User: A phenylalanine on one helix of valine–tRNA ligase sits amid the side chains of a 93-residue minibinder. How do mutations around it fare?

The target sequence, possibly a single domain, is MLQKNYDREIEKKWQKQWADEHIYRFDEKDSVRPIYSIDTPPPFTSGELHMGHVLSYSFIDFAARYKRMRGFNVFYPQGWDSQGFPTEVKVEKKFGRLPPVQFREKCVEWTREFIARMKQQMTEMGFSPDWRYEYITMEPSYHRKVQISLIKMYKEKLVYRAK

The starting binder is GSEYFMSDDEAEIIREIGEFLLEAAEAVEEEDPALAEALTAMGEALIEAAKKKVVDFSVIIYVKYFMRGLEQKKDPVEGARAGLSSAEAALHH

Predicted structure:
């Protein structure tokens, strides 16, 4: 009885998550709907989201949701700024001075943990990015170039619409 | 205090949402006049806030939950009803 009810709640949660993810997806093959591309400054991964992030990112999410309802093919990636200095300050404050290799390993672990926490916070608050295009700036030469090129391509299509 | 000062781009988004609420109000007016009245009031409030480029934090919460509720239904009337219900519930807590 209890096991069966728990299984039903899991099924409902899974079905909702699947439905939400499909609504939020950018359709790379759709050449009919106009594209709306969102360029979001990524938060630093040194800590959790603060109220300033939540407020400003809410307007980005409003734009994404509104444009989807108006029939746009929305590109809404979520990034994380893994710039090292803010994380290094936090890691040194918590763990003290460490040997260089161990220090770098702690910074990587810190970054990964806070990305997971912030992604969970955004999910719980109902933000609607297309998580398939999630990106991290800690390896900026390759990933950043690819993301910038993709964003520029979509901005050119949006500039056509803004006329 | 609890006020958020919007950029030009943020204000434009809020204005567009306000105008969408007015369109939704017209679409449901005959079927549900009370819902149409509520949507009109909110739409006009958002347009005024966009003009001033200032919103209260509670308005941000309201819009957030309204938009999430709206997406749960394919039918525009059902979506508007769900959105308003979700937003009102969020403000009571």
């Amino acid at each position: 009885m209890l096991q069966k009810n728990y299984d039903r709640e899991i099924e409902k949660k899974w079905q909702k998550q699947w439905a939400d993810e499909h609504i939020y997806r950018f359709d790379e093959k759709d050449s009919v709907r106009p594209i709306y591309s969102i360029d979001t400054p990524p938060p630093f991964t040194s800590g959790e989201l603060h109220m300033g992030h939540v407020l400003s990112y809410s307007f980005i999410d409003f734009a994404a949701r509104y444009k989807r309802m108006r029939g746009f093919n929305v590109f809404y990636p979520q990034g994380w700024d893994s710039q090292g200095f803010p994380t290094e300050v936090k890691v040194e404050k918590k763990f003290g001075r460490l040997p260089p290799v161990q220090f770098r390993e702690k910074c990587v672990e810190w970054t990964r943990e806070f990305i997971a926490r912030m992604k969970q916070q955004m999910t719980e608050m109902g933000f609607s990015p297309d998580w398939r295009y999630e990106y991290i700036t800690m390896e900026p030469s390759y990933h950043r170039k690819v993301q910038i090129s993709l964003i520029k391509m979509y901005k050119e299509k949006l500039v056509y619409r803004a006329k | 205090g609890s006020e958020y000062f919007m950029s030009d781009d943020e204000a434009e988004i809020i204005r567009e949402i306000g105008e969408f609420l007015l369109e939704a109000a017209e679409a449901v007016e005959e079927e549900d006049p009370a819902l149409a009245e509520a949507l009109t009031a909110m739409g006009e409030a958002l347009i005024e806030a966009a003009k001033k480029k200032v919103v209260d934090f509670s308005v941000i919460i309201y819009v957030k939950y309204f938009m999430r509720g709206l997406e749960q239904k394919k039918d525009p009337v059902e979506g508007a009803r769900a959105g308003l219900s979700s937003a009102e519930a969020a403000l009571h807590h």

Expert: That residue is the target's Phe62, flanked by Leu55, Phe59, Tyr66 and Met69, and the binder's first and third helices lie across this patch. All structures and effects on binding here are computed, not measured, and may be mistaken.

User: The first trial makes Phe57Val and Met67Leu in the binder's third helix. Phe57 touches the target's Met51 and Leu55; Met67 touches its Arg65, Tyr66 and Met69.

Expert: The calculation favors the pair, which becomes the best design so far. Val57 keeps only Leu55, while Leu67 settles against the target's Phe62. Leucine may fit that ring better, but either mutation could be responsible.

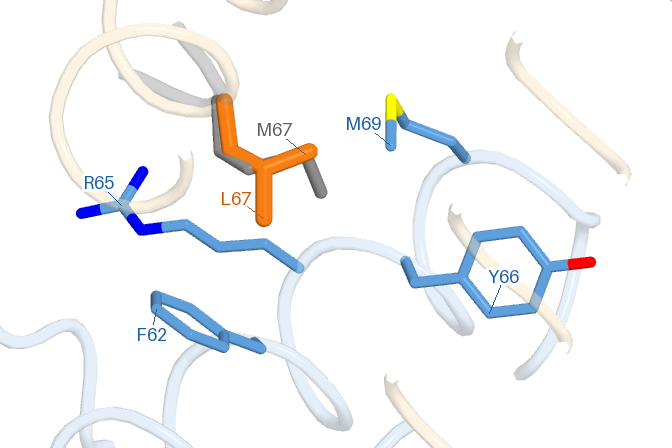
Met67Leu beside the target's Phe62, Arg65, Tyr66 and Met69, with the old side chain gray, the new one orange and target residues blue. Only one of the repeated predictions is pictured each time, with dashes for its possible hydrogen bonds; some don't hold up in repeat predictions, and the text doesn't count them.

User: What about Glu10Gly in the binder's first helix, where the glutamate rests on the target's Phe59?

Expert: It is strongly disfavored, and no reliable binding arrangement emerges. Glycine probably removes cover from the ring and loosens the helix.

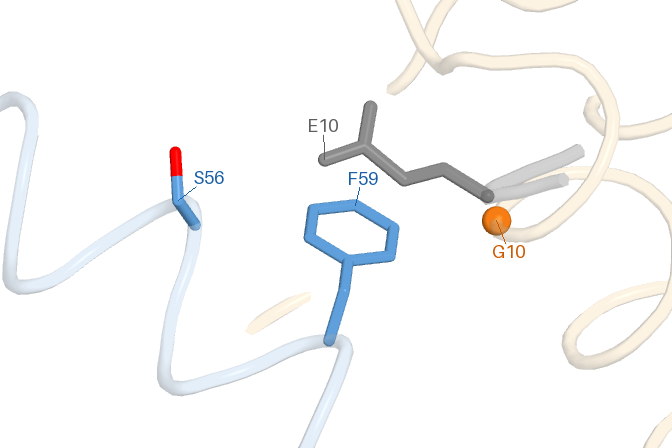
Glu10Gly near the target's Ser56 and Phe59.

User: And Ile60Arg with Lys64Arg? Ile60 meets the target's Leu55, Phe59 and Phe62. Lys64 lies against its Phe62 and Met125, hydrogen-bonding to the latter's backbone.

Expert: The calculation comes down heavily against them and cannot place the binder with confidence. A charge among three hydrophobic residues makes Arg60 the likelier culprit, though Arg64 may contribute.

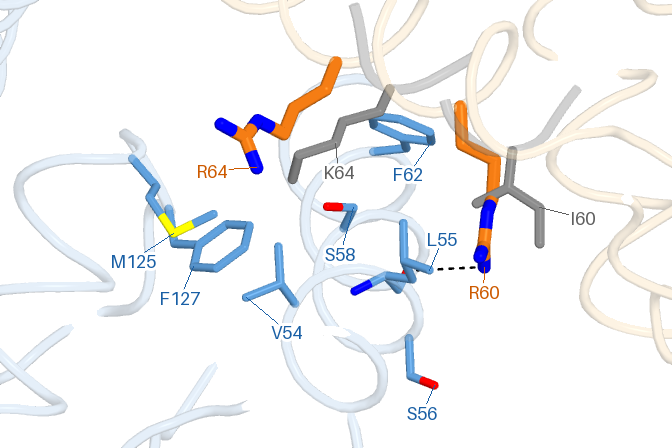
Ile60Arg and Lys64Arg with target residues including Leu55, Phe62 and Met125.

User: The binder's Glu23 forms a salt bridge with the target's Arg70, and its Leu70 touches the target's Met69. What do Glu23Tyr and Leu70Phe do?

Expert: They are disfavored. Phe70 still meets Met69, but Tyr23 finds no steady partner. The binder gains contacts with the target's Glu11 and Trp14 while losing some with Phe62, Met125 and Gly126. Giving up the salt bridge plausibly accounts for the cost.

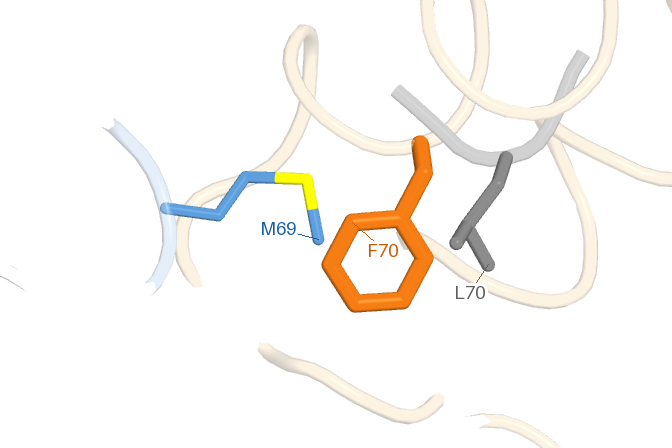
Leu70Phe beside the target's Met69.

User: Take Glu16Leu with Leu67Tyr. Glu16 lies on the target's Tyr66 and pairs with its Lys67, while the binder's Leu67 touches Phe62.

Expert: This combination is disfavored by a wide margin. Leu16 stays on Tyr66 without the salt bridge, and Tyr67 contacts the target's Arg65 and Met69 instead of Phe62. The tyrosine may be too bulky for leucine's place, although this trial cannot separate the two mutations.

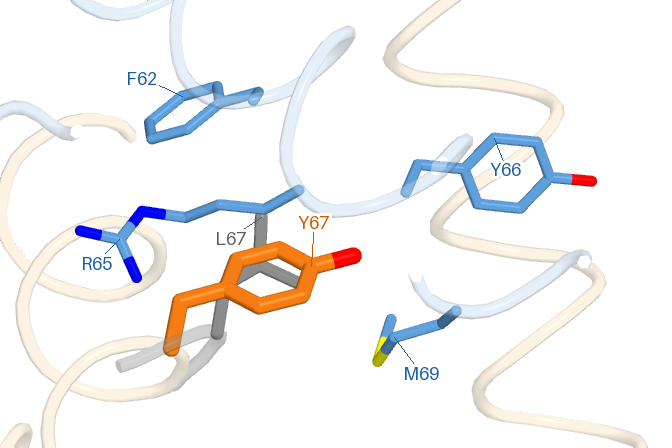
Leu67Tyr among the target's Phe62, Arg65, Tyr66 and Met69.

User: How about Tyr4Ile and Leu67Phe? Tyr4, on a binder strand, covers the target's Leu55 and Phe59, and Leu67 is on Phe62.

Expert: The calculation strongly disfavors them. Ile4 keeps both partners and Phe67 reaches Phe62, Arg65 and Met69, but the binder shifts. Despite new contacts with the target's Trp14 and Phe59, the binder's Ile13 and Ile14 leave Phe62 and its Glu23 salt bridge breaks. The larger ring at 67 may be levering the first helix out of place.

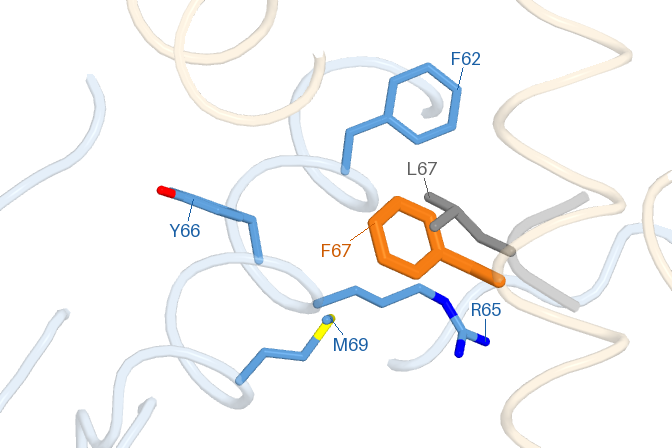
Leu67Phe with the target's Phe62, Arg65, Tyr66 and Met69, the old binder overlaid on the new pose.

User: Suppose Ile60Gln comes with Lys64Trp, replacing the isoleucine on the target's Leu55, Phe59 and Phe62 and the lysine on its Phe62 and Met125.

Expert: That variant is heavily disfavored. Gln60 touches Phe59 and hydrogen-bonds to Leu55's backbone, but leaves Phe62. Trp64 spreads over the target's Ser58, Asp61, Phe62 and Phe127 and hydrogen-bonds to Asp61, abandoning Met125. The binder's Ile13 also comes off Phe62. The new bonds apparently cannot repay the lost hydrophobic fit and backbone anchor.

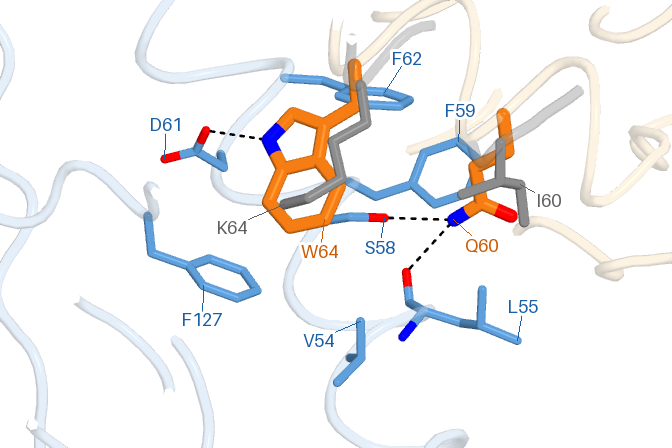
Ile60Gln and Lys64Trp with target residues including Leu55, Phe59, Asp61 and Phe62.

User: What of Glu10Asn and Leu67Ile, where the old side chains touch the target's Phe59 and Phe62, respectively?

Expert: The calculation is firmly against them, by a large margin, and yields no dependable pose. Asparagine is shorter than glutamate, and isoleucine branches closer to the backbone than leucine. Both suit helices less well, so either could disturb the fit.

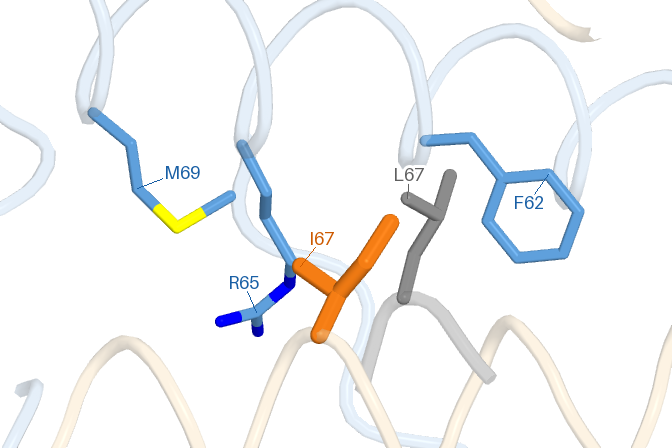
Leu67Ile near the target's Phe62, Arg65 and Met69.

User: And Glu10Ser with Lys64Gln? Glu10 rests on the target's Phe59; Lys64 touches its Phe62 and Met125 and bonds to that backbone.

Expert: These are strongly disfavored. Ser10 still touches Phe59, and Gln64 keeps Phe62 and the backbone bond, but no longer lies against Met125. The binder's Tyr4, Ile17 and Val57 lose Phe59, Phe62 and Leu55, respectively. Shorter side chains may leave the interface slack, with neither mutation clearly to blame.

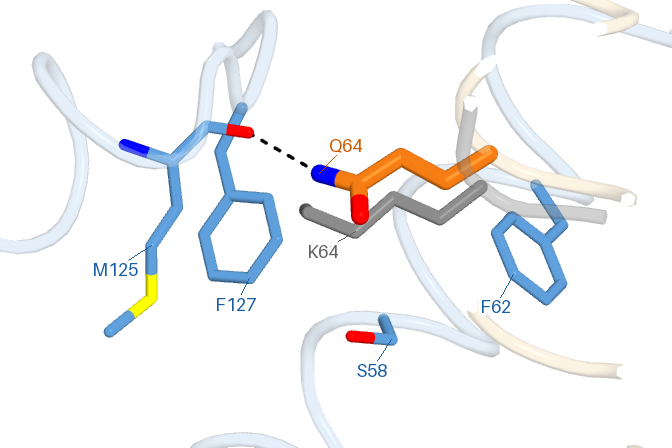
Lys64Gln beside the target's Ser58, Phe62, Met125 and Phe127.

User: In the best design so far, the binder's Glu71 hydrogen-bonds to the target's Tyr24 and forms a salt bridge with its Arg65. How does Glu71Gln fare?

Expert: It is sharply disfavored by the calculation. Gln71 hydrogen-bonds to Arg65's side chain and backbone and touches Met69, but both original bonds are gone. Since the shape hardly changes, the negative charge is probably what matters.

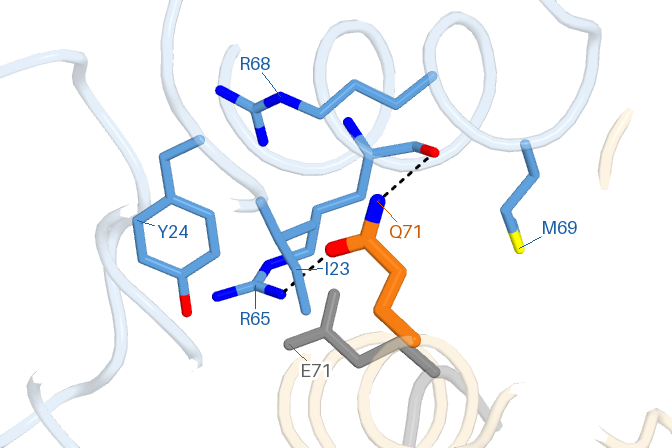
Glu71Gln among the target's Ile23, Tyr24, Arg65, Arg68 and Met69.

User: The binder's Ile14 touches the target's Phe59 and Phe62, and its Val63 touches Phe62. What follows from Ile14Met and Val63Trp?

Expert: The calculation disfavors them severely, leaving the binder's position uncertain. Tryptophan probably overfills valine's space, and flexible methionine may brace the rings less well than isoleucine.

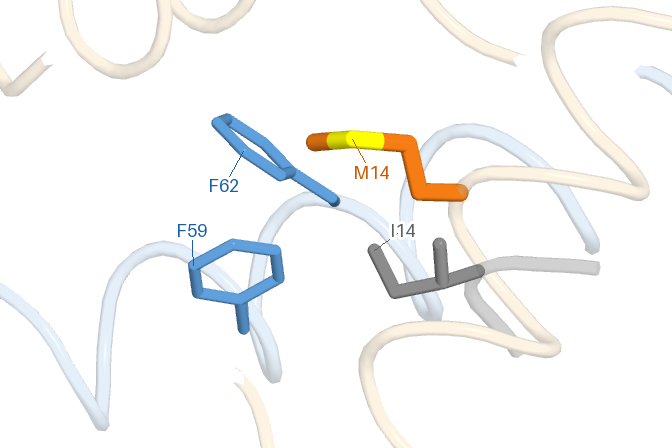
Ile14Met beside the target's Phe59 and Phe62.

User: Consider Tyr4Arg and Leu67Val, with Tyr4 on the target's Leu55 and Phe59 and Leu67 on its Phe62.

Expert: Together they are greatly disfavored, and no trustworthy complex forms in the model. Arginine brings charge to a greasy patch, while valine may fall short of Phe62; their shares are unknown.

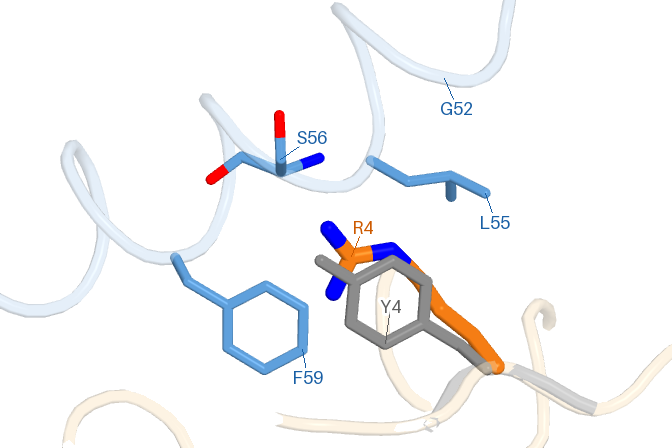
Tyr4Arg near the target's Gly52, Leu55, Ser56 and Phe59, overlaid on the earlier design's pose.

User: What about Glu16Gln and Glu71Lys? Glu16 contacts the target's Tyr66 and Lys67, and Glu71 its Tyr24 and Arg65.

Expert: The calculation strongly disfavors this pair and settles on no convincing pose. Lys71 would face the target's Arg65 and Arg68 with a like charge. That repulsion would agree with Glu71Gln, though Gln16's part is not isolated.

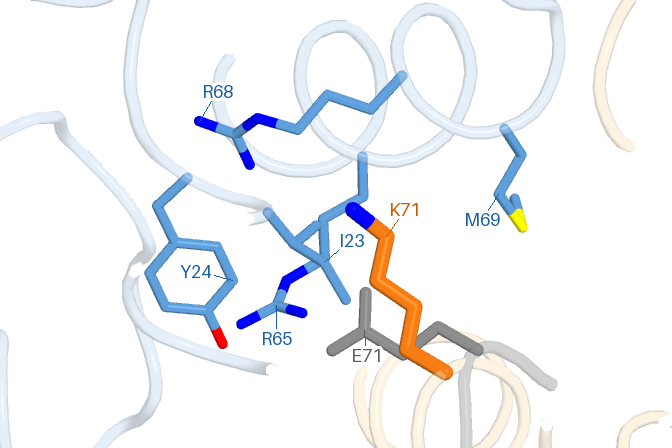
Glu71Lys among the target's Ile23, Tyr24, Arg65, Arg68 and Met69.

User: And Glu16Leu with Leu70Phe? Glu16 has the target's Tyr66 and Lys67 as partners, and Leu70 has its Met69.

Expert: This pairing is favored and becomes the best design so far. Leu16 lies on Tyr66, Phe70 on Met69, and the binder's Leu67 gains Met69 too. Hydrophobic cover at these edges seems to outweigh the lost salt bridge. Both mutations appeared earlier in disfavored variants, which suggests that their partners, Leu67Tyr and Glu23Tyr, did the damage there.

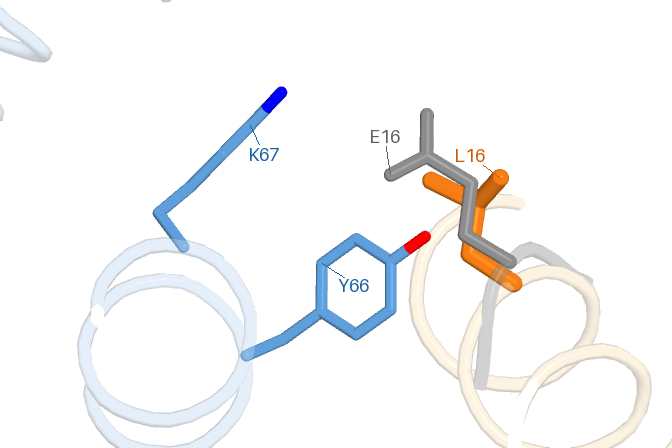
Glu16Leu beside the target's Tyr66 and Lys67.

User: Leu39, in the binder's second helix, has no steady contact with the target. What does Leu39Ile do?

Expert: The calculation favors it, so it is carried forward. Ile39 stays clear of the target as well. Elsewhere, the binder's Lys64 gains a salt bridge to Asp61 and contact with Phe127, and its Tyr65 bonds to the backbone of the target's Glu124. The binder's Leu67 loses Arg65 and Met69, and its Glu71 loses Tyr24. Repacking inside the binder might adjust the third helix, but the contacts give no direct explanation.

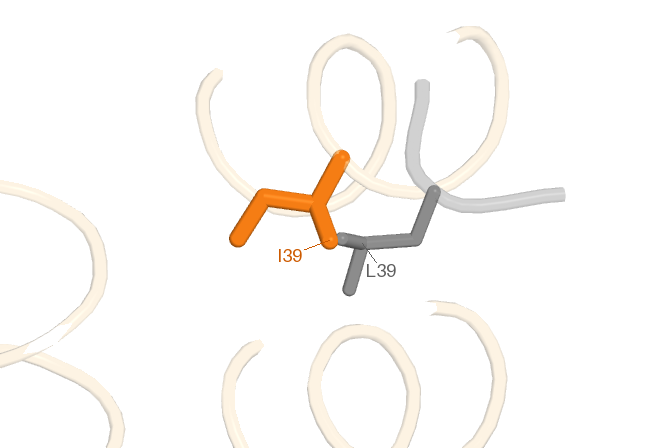
Leu39Ile, with no target residue near enough to draw.

User: Which design is best overall?

Expert: The one carrying Glu16Leu, Leu39Ile, Phe57Val, Met67Leu and Leu70Phe. It is strongly favored over the start, with a confidently predicted interface.

Its sequence is GSEYFMSDDEAEIIRLIGEFLLEAAEAVEEEDPALAEAITAMGEALIEAAKKKVVDVSVIIYVKYFLRGFEQKKDPVEGARAGLSSAEAALHH

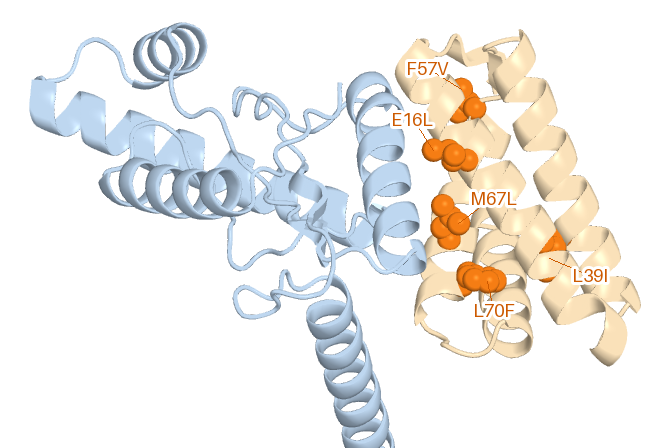
The final complex, with the target pale blue, the binder pale orange and side chains that differ from the start as orange spheres.

User: So what does this target want from a binder?

Expert: The predictions favor close hydrophobic cover of the target's Leu55, Phe59 and Phe62. The binder supplies it through aliphatic Ile13, Ile14, Ile17, Val57, Ile60, Val63 and Leu67, with Tyr4, Met6 and the long side chain of Glu10 on Phe59. The binder's Leu16, Phe20 and Phe70 extend that cover over the target's Tyr66 and Met69.

At the rim, they favor complementary charges: binder Glu71 against the target's Arg65 and Arg68, Glu23 against its Arg70, and Lys64 reaching its Asp61 and the Met125 backbone.

They argue most directly against glycine at binder position 10 and losing the charge at 71. With less certainty, because those mutations came in pairs, they also disfavor short polar residues at 10, polar or charged ones at 60, arginine at 4, tryptophan at 63, replacing Glu23 or Lys64, and aromatic or beta-branched side chains at 67.